Side-chain changes in a minibinder against an acyl carrier protein

The starting design is a 74-residue minibinder that lays a face of β-strands against helices and adjoining loops of its target, the acyl carrier protein of Catellatospora methionotrophica. All structures here are models, and all effects on binding are computed from them rather than measured.

Target sequence: MTVMNATSTYERLSTVFTRVMGVEPPHGPETSPQDVEAWDSLGHIKLFAEAESEFDRQLPDELMIPGHSLRQLAEAVDAAPPA

Starting design: PKVVIPKGAVFLKVVKIDPDTRVYRFRLKDGSILYILIEPDSVSVVRVRGQLEDEEGIVVPSEDLPEENVNINQ

Predicted starting complex, target first:
């Protein structure tokens, strides 16, 4: 049973999301682009790029395509190799 | 539409996110990453670690940018 000893990936990603989109994720980790009007193609690329910078990781290219939930993005961050 | 590519930028990848929309990823000479989103009627630039550097760049028609990944012989 693993307990977080530091800010979780989702918590950091949610902070980035709020900065980019101007609103907090309305459904937490299950928030997806259809839930947030500002999460359009440009907003998504901003989020993707800011997440790579925040976590110092190179995310999979398919995640540049909008459609994933914040949970999926956070999971990808955890799995990503260092930038 | 035309886009300005900073001098020394290295093309890394293109991702087609929509039939009419592409995202280009470049590495700039200072190590930062530049994303360029190209849509039918607009070009958007996203630079995460941007400094106050308005470097001269090369103006390139968007249609001249690579449509496939050439450095990812994947």
């Amino acid at each position: 049973m693993t307990v977080m000893n530091a800010t979780s990936t989702y918590e950091r990603l949610s902070t980035v999301f709020t900065r980019v989109m101007g609103v907090e994720p309305p459904h937490g980790p299950e928030t997806s682009p259809q839930d947030v009007e500002a999460w359009d193609s440009l907003g998504h690329i901003k989020l993707f790029a800011e997440a790579e910078s925040e976590f110092d990781r190179q995310l999979p290219d398919e995640l540049m395509i909008p459609g994933h939930s914040l949970r999926q993005l956070a999971e990808a961050v955890d799995a990503a190799p260092p930038a | 539409p035309k886009v300005v590519i900073p001098k020394g930028a290295v093309f890394l990848k293109v991702v087609k996110i929509d039939p009419d929309t592409r995202v280009y990823r470049f590495r700039l000479k200072d190590g930062s990453i530049l994303y360029i989103l190209i849509e039918p009627d607009s070009v958007s630039v996203v630079r995460v670690r941007g400094q106050l550097e308005d470097e001269e760049g090369i103006v390139v028609p968007s249609e001249d940018l690579p449509e496939e990944n050439v450095n990812i012989n994947q």

At the centre, binder Tyr35 meets target Ile45, Phe48, Ala49 and Met64, and binder Val23 lies against Ile45 and Met64. On one side, binder Lys13, Val15, Ile17 and Arg25 cover the target stretch from Gln58 to Pro66. On the other, binder Leu37, Ser44, Val46 and Val48 follow the target helix from Ser41 to Ser53. Each candidate is made from, and compared with, the best design so far, called the template.

Tyr35Ile with Val46Ala is predicted to bind worse. Ile35 still touches target Ile45 and Ala49 but gives up Phe48, Met64 and the tyrosine's hydrogen bond to Glu52, while Ala46 keeps target Lys46 and loses Ile45. The lost packing probably outweighs a new hydrogen bond from binder Arg49 to target Ser53.

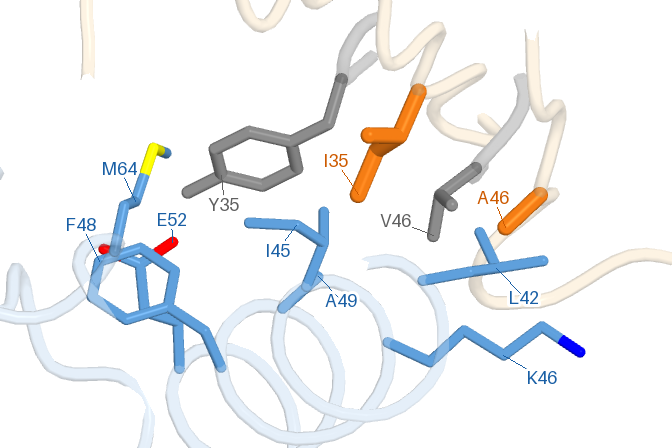
Tyr35Ile and Val46Ala, with old side chains in gray, new ones in orange and target residues, including Ile45, Phe48 and Met64, in blue. Dashes in these pictures mark polar contacts in a single prediction; the text follows the consensus of the predictions, so the two can differ.

For Val23Leu, the computed consequence is that binding worsens. Leucine reaches the same target residues as valine, Ile45 and Met64, so the contacts alone do not explain the result. The space may be too tight for a longer side chain.

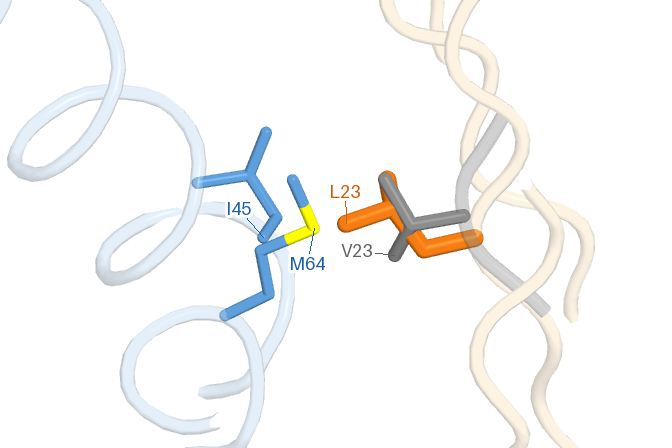
Val23Leu beside target Ile45 and Met64.

Ile17Tyr with Val46Met, set against the template, leaves a large predicted advantage to the template. There, Ile17 rests on target Met64, Ile65 and Pro66, and Val46 on Ile45 and Lys46, whereas the candidate cannot be placed reliably. Either larger side chain could be upsetting the fit.

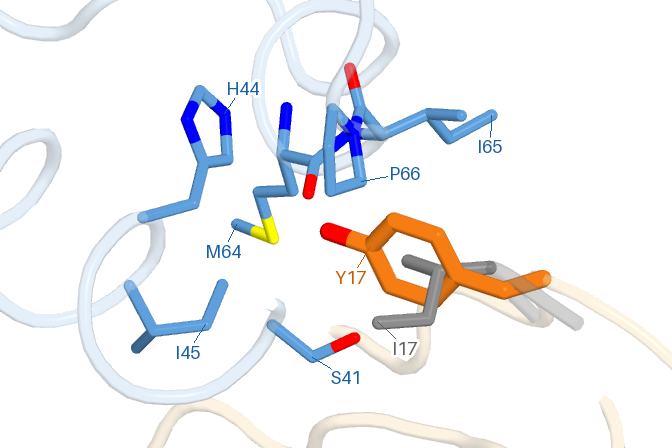
Ile17Tyr laid onto the template's pose, near target Met64, Ile65 and Pro66.

With Asp41Gly, the modelled association with the target seems to hold. This binder loop position has no lasting target contact as either residue, and the template is unchanged.

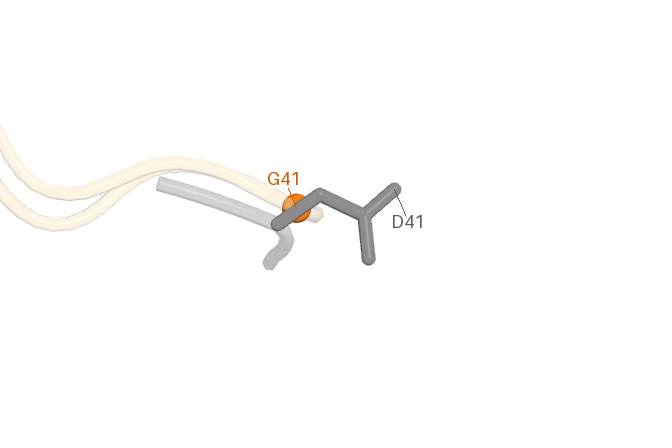
Asp41Gly, with no target residue close enough to draw.

For Ile33Lys, the prediction is essentially no difference. Neither side chain engages the target steadily from this strand position. Binder Arg25 gains a salt bridge to target Asp61 and contact with Met64, without evident benefit, and the change is not kept.

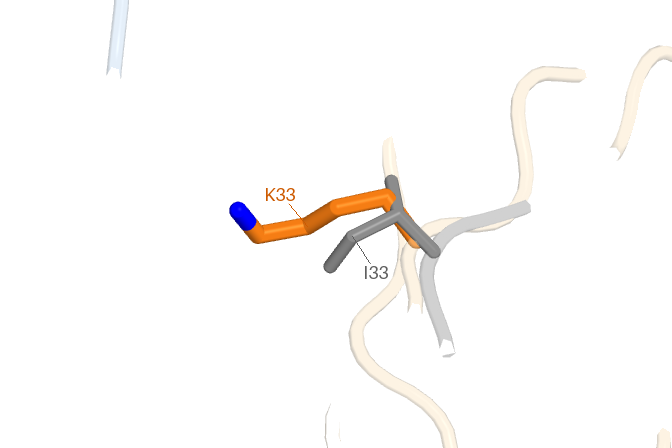
Ile33Lys, with no target residue in drawing range.

The consequence of Tyr35Phe is that predicted binding improves. The ring keeps its contacts with target Ile45, Phe48, Ala49 and Met64, shedding the hydroxyl and the hydrogen bond to Glu52. That bond may not have repaid the cost of taking a polar group out of water at a largely nonpolar site. This candidate becomes the template.

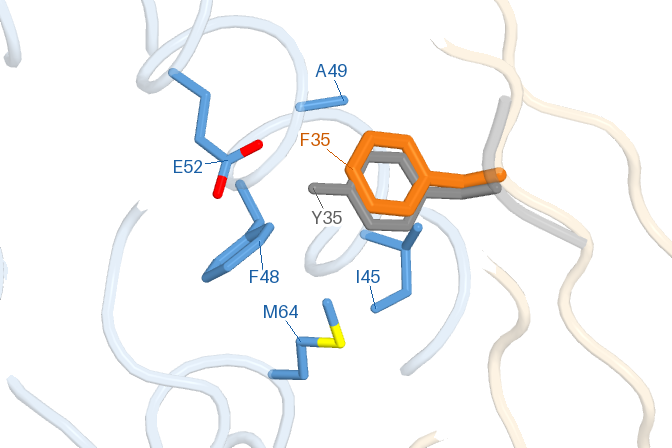
Tyr35Phe among target Ile45, Phe48, Ala49, Glu52 and Met64.

Lys13Pro with Val15Lys, compared with the template, is at a large disadvantage in computed binding. In the template, Lys13 forms a salt bridge with target Asp61, and Val15 touches Asp61 and Met64; the candidate has no dependable binding mode. Proline removes the charge and may distort the strand, although its effect cannot be separated from that of the new lysine.

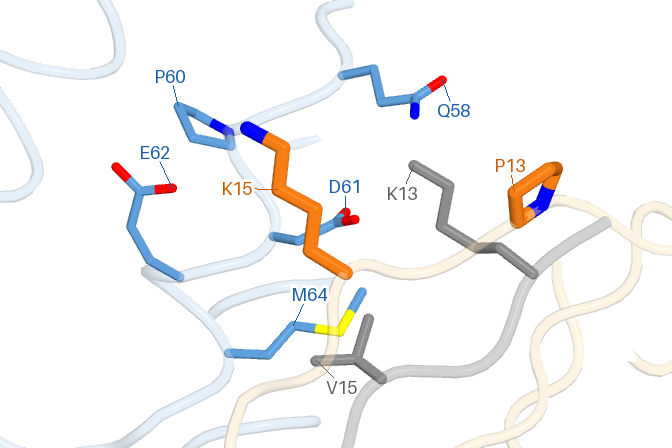
Lys13Pro and Val15Lys laid onto the template's pose, near target Asp61, Glu62 and Met64.

With Arg25Tyr, the modelled association seems to deteriorate sharply. In the current template, Arg25 makes a salt bridge to target Glu52 and leans on Gln58. Tyrosine trades both for contact with Met64, and binder Val46 parts from target Ile45. A neutral ring is apparently a poor substitute for a positive charge beside this glutamate.

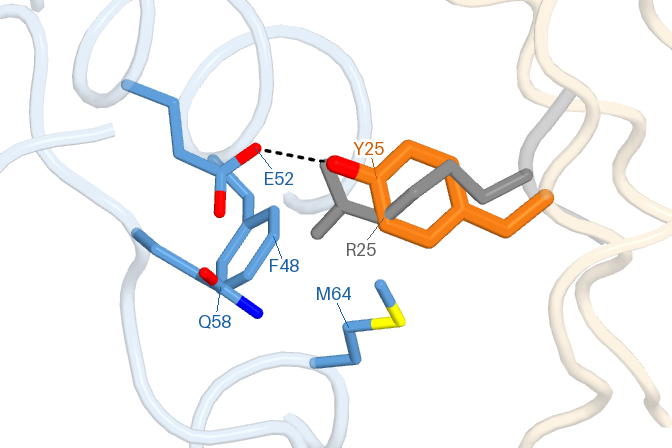
Arg25Tyr with target Phe48, Glu52, Gln58 and Met64.

Glu68Asn is predicted to make no real difference. Both residues sit in a binder loop without steady target contact, and the change is not carried forward.

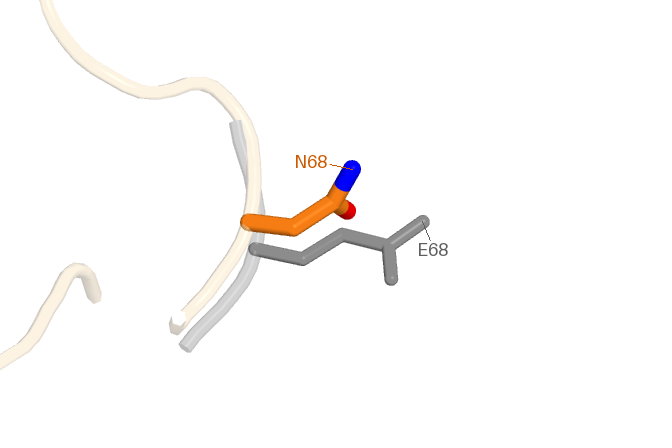
Glu68Asn, with no target residue near enough to show.

For Pro19Lys with Ser62Val, the computed consequence is that binding improves. Neither loop position holds a target contact before or after, though binder Leu37 now also reaches target Ile45. An indirect effect on how the strands sit is possible, but the contacts do not establish a cause. Both changes enter the template.

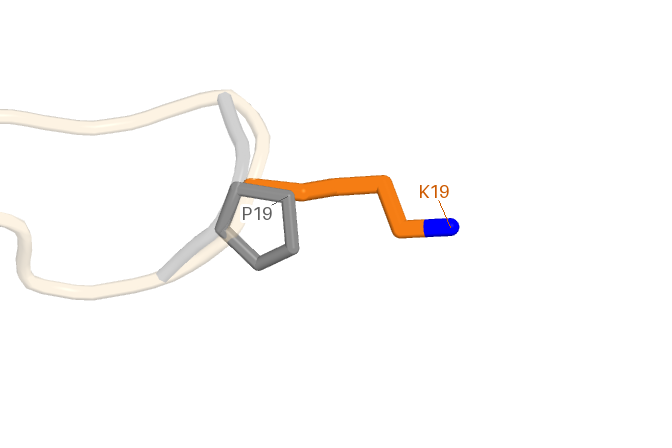
Pro19Lys, with no target residue in drawing range.

Arg25Glu with Arg49His, weighed against the template, leaves the predicted advantage with the template. The salt bridge to target Glu52 gives way to a close approach of like charges, a plausible source of the loss. His49 gains a hydrogen bond to target Ser53 where arginine had no steady contact, but binder Val23 loses target Met64 and binder Leu37 loses Ile45.

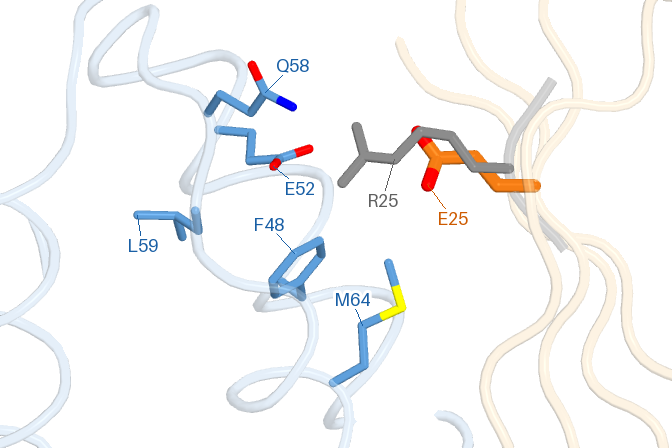
Arg25Glu near target Phe48, Glu52 and Gln58.

With Asp41Gly and Gln51Pro, the modelled association seems to improve. Both loop positions remain without steady target contact, while binder Glu39 gains a hydrogen bond to target Ser41. Asp41Gly alone was neutral on an earlier template, so the proline or the combination may be responsible, perhaps by altering loop shape. Both changes are carried forward.

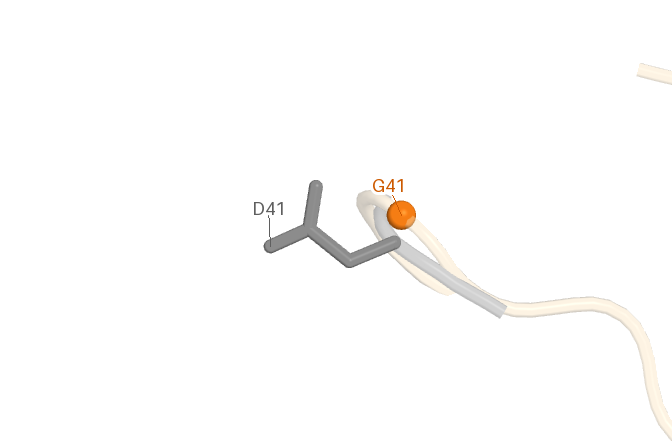
Asp41Gly, with no target residue close enough to appear.

For Val23Met with Glu39Arg, the prediction is far worse binding. Met23 still meets target Ile45 and Met64, but Arg39 only grazes Ser41 and Leu42, forfeiting the hydrogen bond. Binder Ile17 and Phe35 lose target Met64, and binder Arg25 loses Gln58. Such widespread losses suggest a shifted interface, possibly wedged open by the longer methionine.

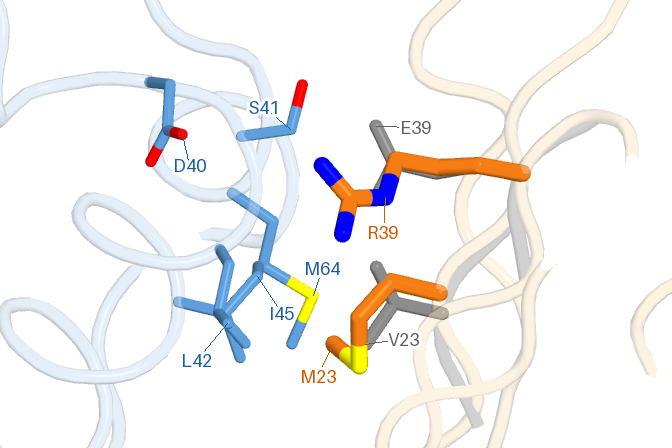
Val23Met and Glu39Arg with target Ser41, Leu42, Ile45 and Met64.

The consequence of Val15Lys alone is that predicted binding worsens. Lysine retains valine's contacts with target Asp61 and Met64 and adds Glu62 and Ile65, yet forms no salt bridge with either acid. A compact, strand-favoring hydrophobic residue probably suits the surface beside Met64 better than a flexible charged one.

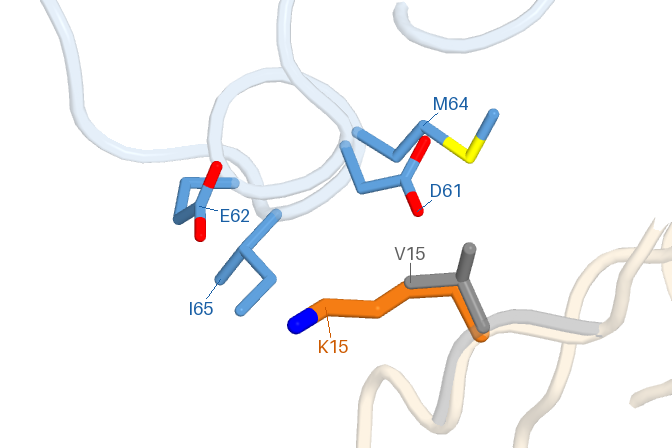
Val15Lys with target Asp61, Glu62, Met64 and Ile65.

Val23Gln with Phe35Tyr falls far behind the template in computed binding. Both original residues cover target Ile45 and Met64, and with them replaced no convincing complex emerges. Tyrosine at position 35 was less favorable earlier but still allowed a defined interface, so suspicion falls on placing a polar amide at position 23, alone or together with the hydroxyl.

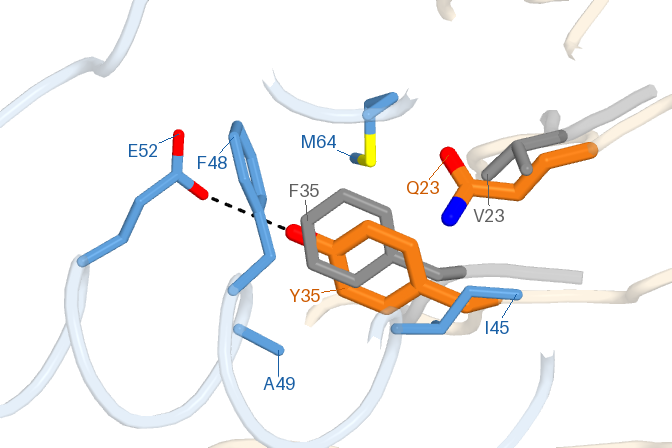
Val23Gln and Phe35Tyr with target Ile45, Phe48, Glu52 and Met64.

With Val15Trp and Val23Phe, the modelled association seems to deteriorate greatly. The valines both adjoin target Met64, and the candidate's position on the target becomes uncertain. Large rings may hold the strands off that surface, though neither change can be singled out.

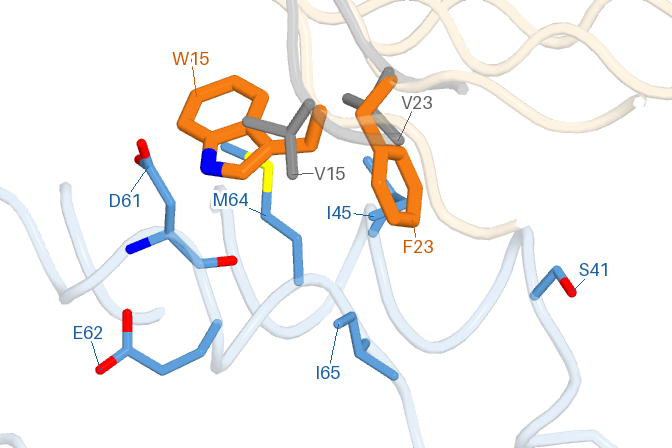
Val15Trp and Val23Phe laid onto the template's pose, near target Ile45, Asp61 and Met64.

Leu37Phe is predicted to bind worse. Phenylalanine touches target Ser41, Leu42 and Ile45 as leucine does, but binder Phe35 and Val46 lose Ile45, and binder Glu39 loses its hydrogen bond to Ser41. The ring appears to fit only at its neighbors' expense.

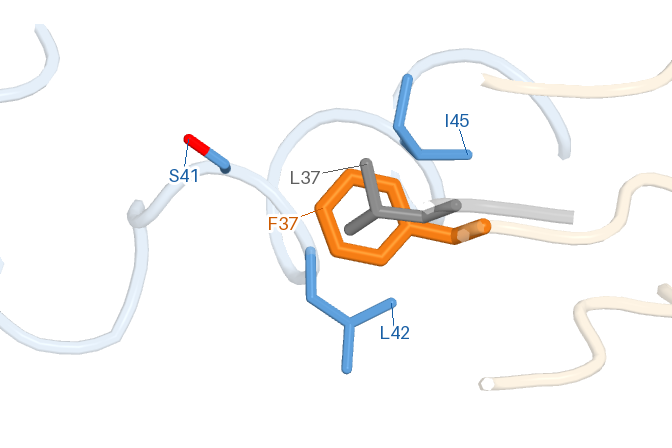
Leu37Phe beside target Ser41, Leu42 and Ile45.

For Arg25Tyr with Phe35Leu, the computed consequence is that binding worsens greatly. The changes remove both the charge paired with target Glu52 and the ring set against Ile45, Phe48, Ala49 and Met64, and no trustworthy placement is found. Arg25Tyr was already very damaging alone, so the leucine's share is unknown.

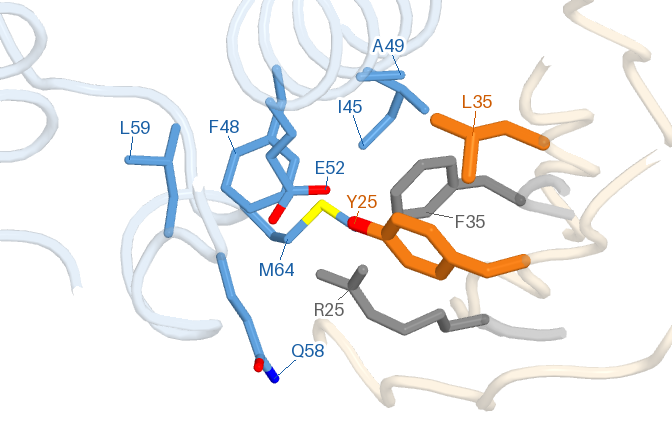
Arg25Tyr and Phe35Leu with target Phe48, Glu52, Gln58 and Met64.

The best design overall carries Pro19Lys, Tyr35Phe, Asp41Gly, Gln51Pro and Ser62Val. It is predicted to bind far better than the starting design, and its interface is modelled with confidence.

Final design: PKVVIPKGAVFLKVVKIDKDTRVYRFRLKDGSILFILIEPGSVSVVRVRGPLEDEEGIVVPVEDLPEENVNINQ

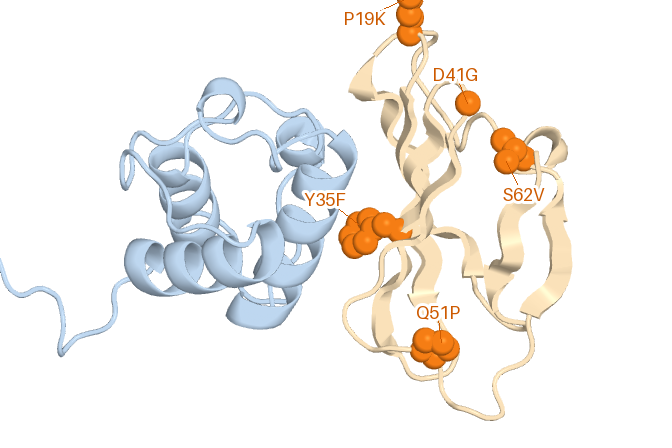
The final complex, with the target in pale blue, the binder in pale orange and side chains that differ from the start as orange spheres.

Against this target, the predictions favor a close-fitting nonpolar face over target Ile45, Phe48, Ala49 and Met64. On the binder, that means phenylalanine in preference to tyrosine at position 35, small valines at 15 and 23, and leucine in preference to phenylalanine at 37. Ile17 and Val46 complete the face, although they were changed only in combination. At the rim, the predictions favor binder Arg25 paired with target Glu52 and, less certainly, binder Lys13 with target Asp61 and binder Glu39 with target Ser41. Loop changes outside the interface can help, for reasons the contacts leave unclear. The predictions argue against added bulk or polarity in the nonpolar face, trimming positions 35 and 46 together, and giving up the positive charge beside target Glu52.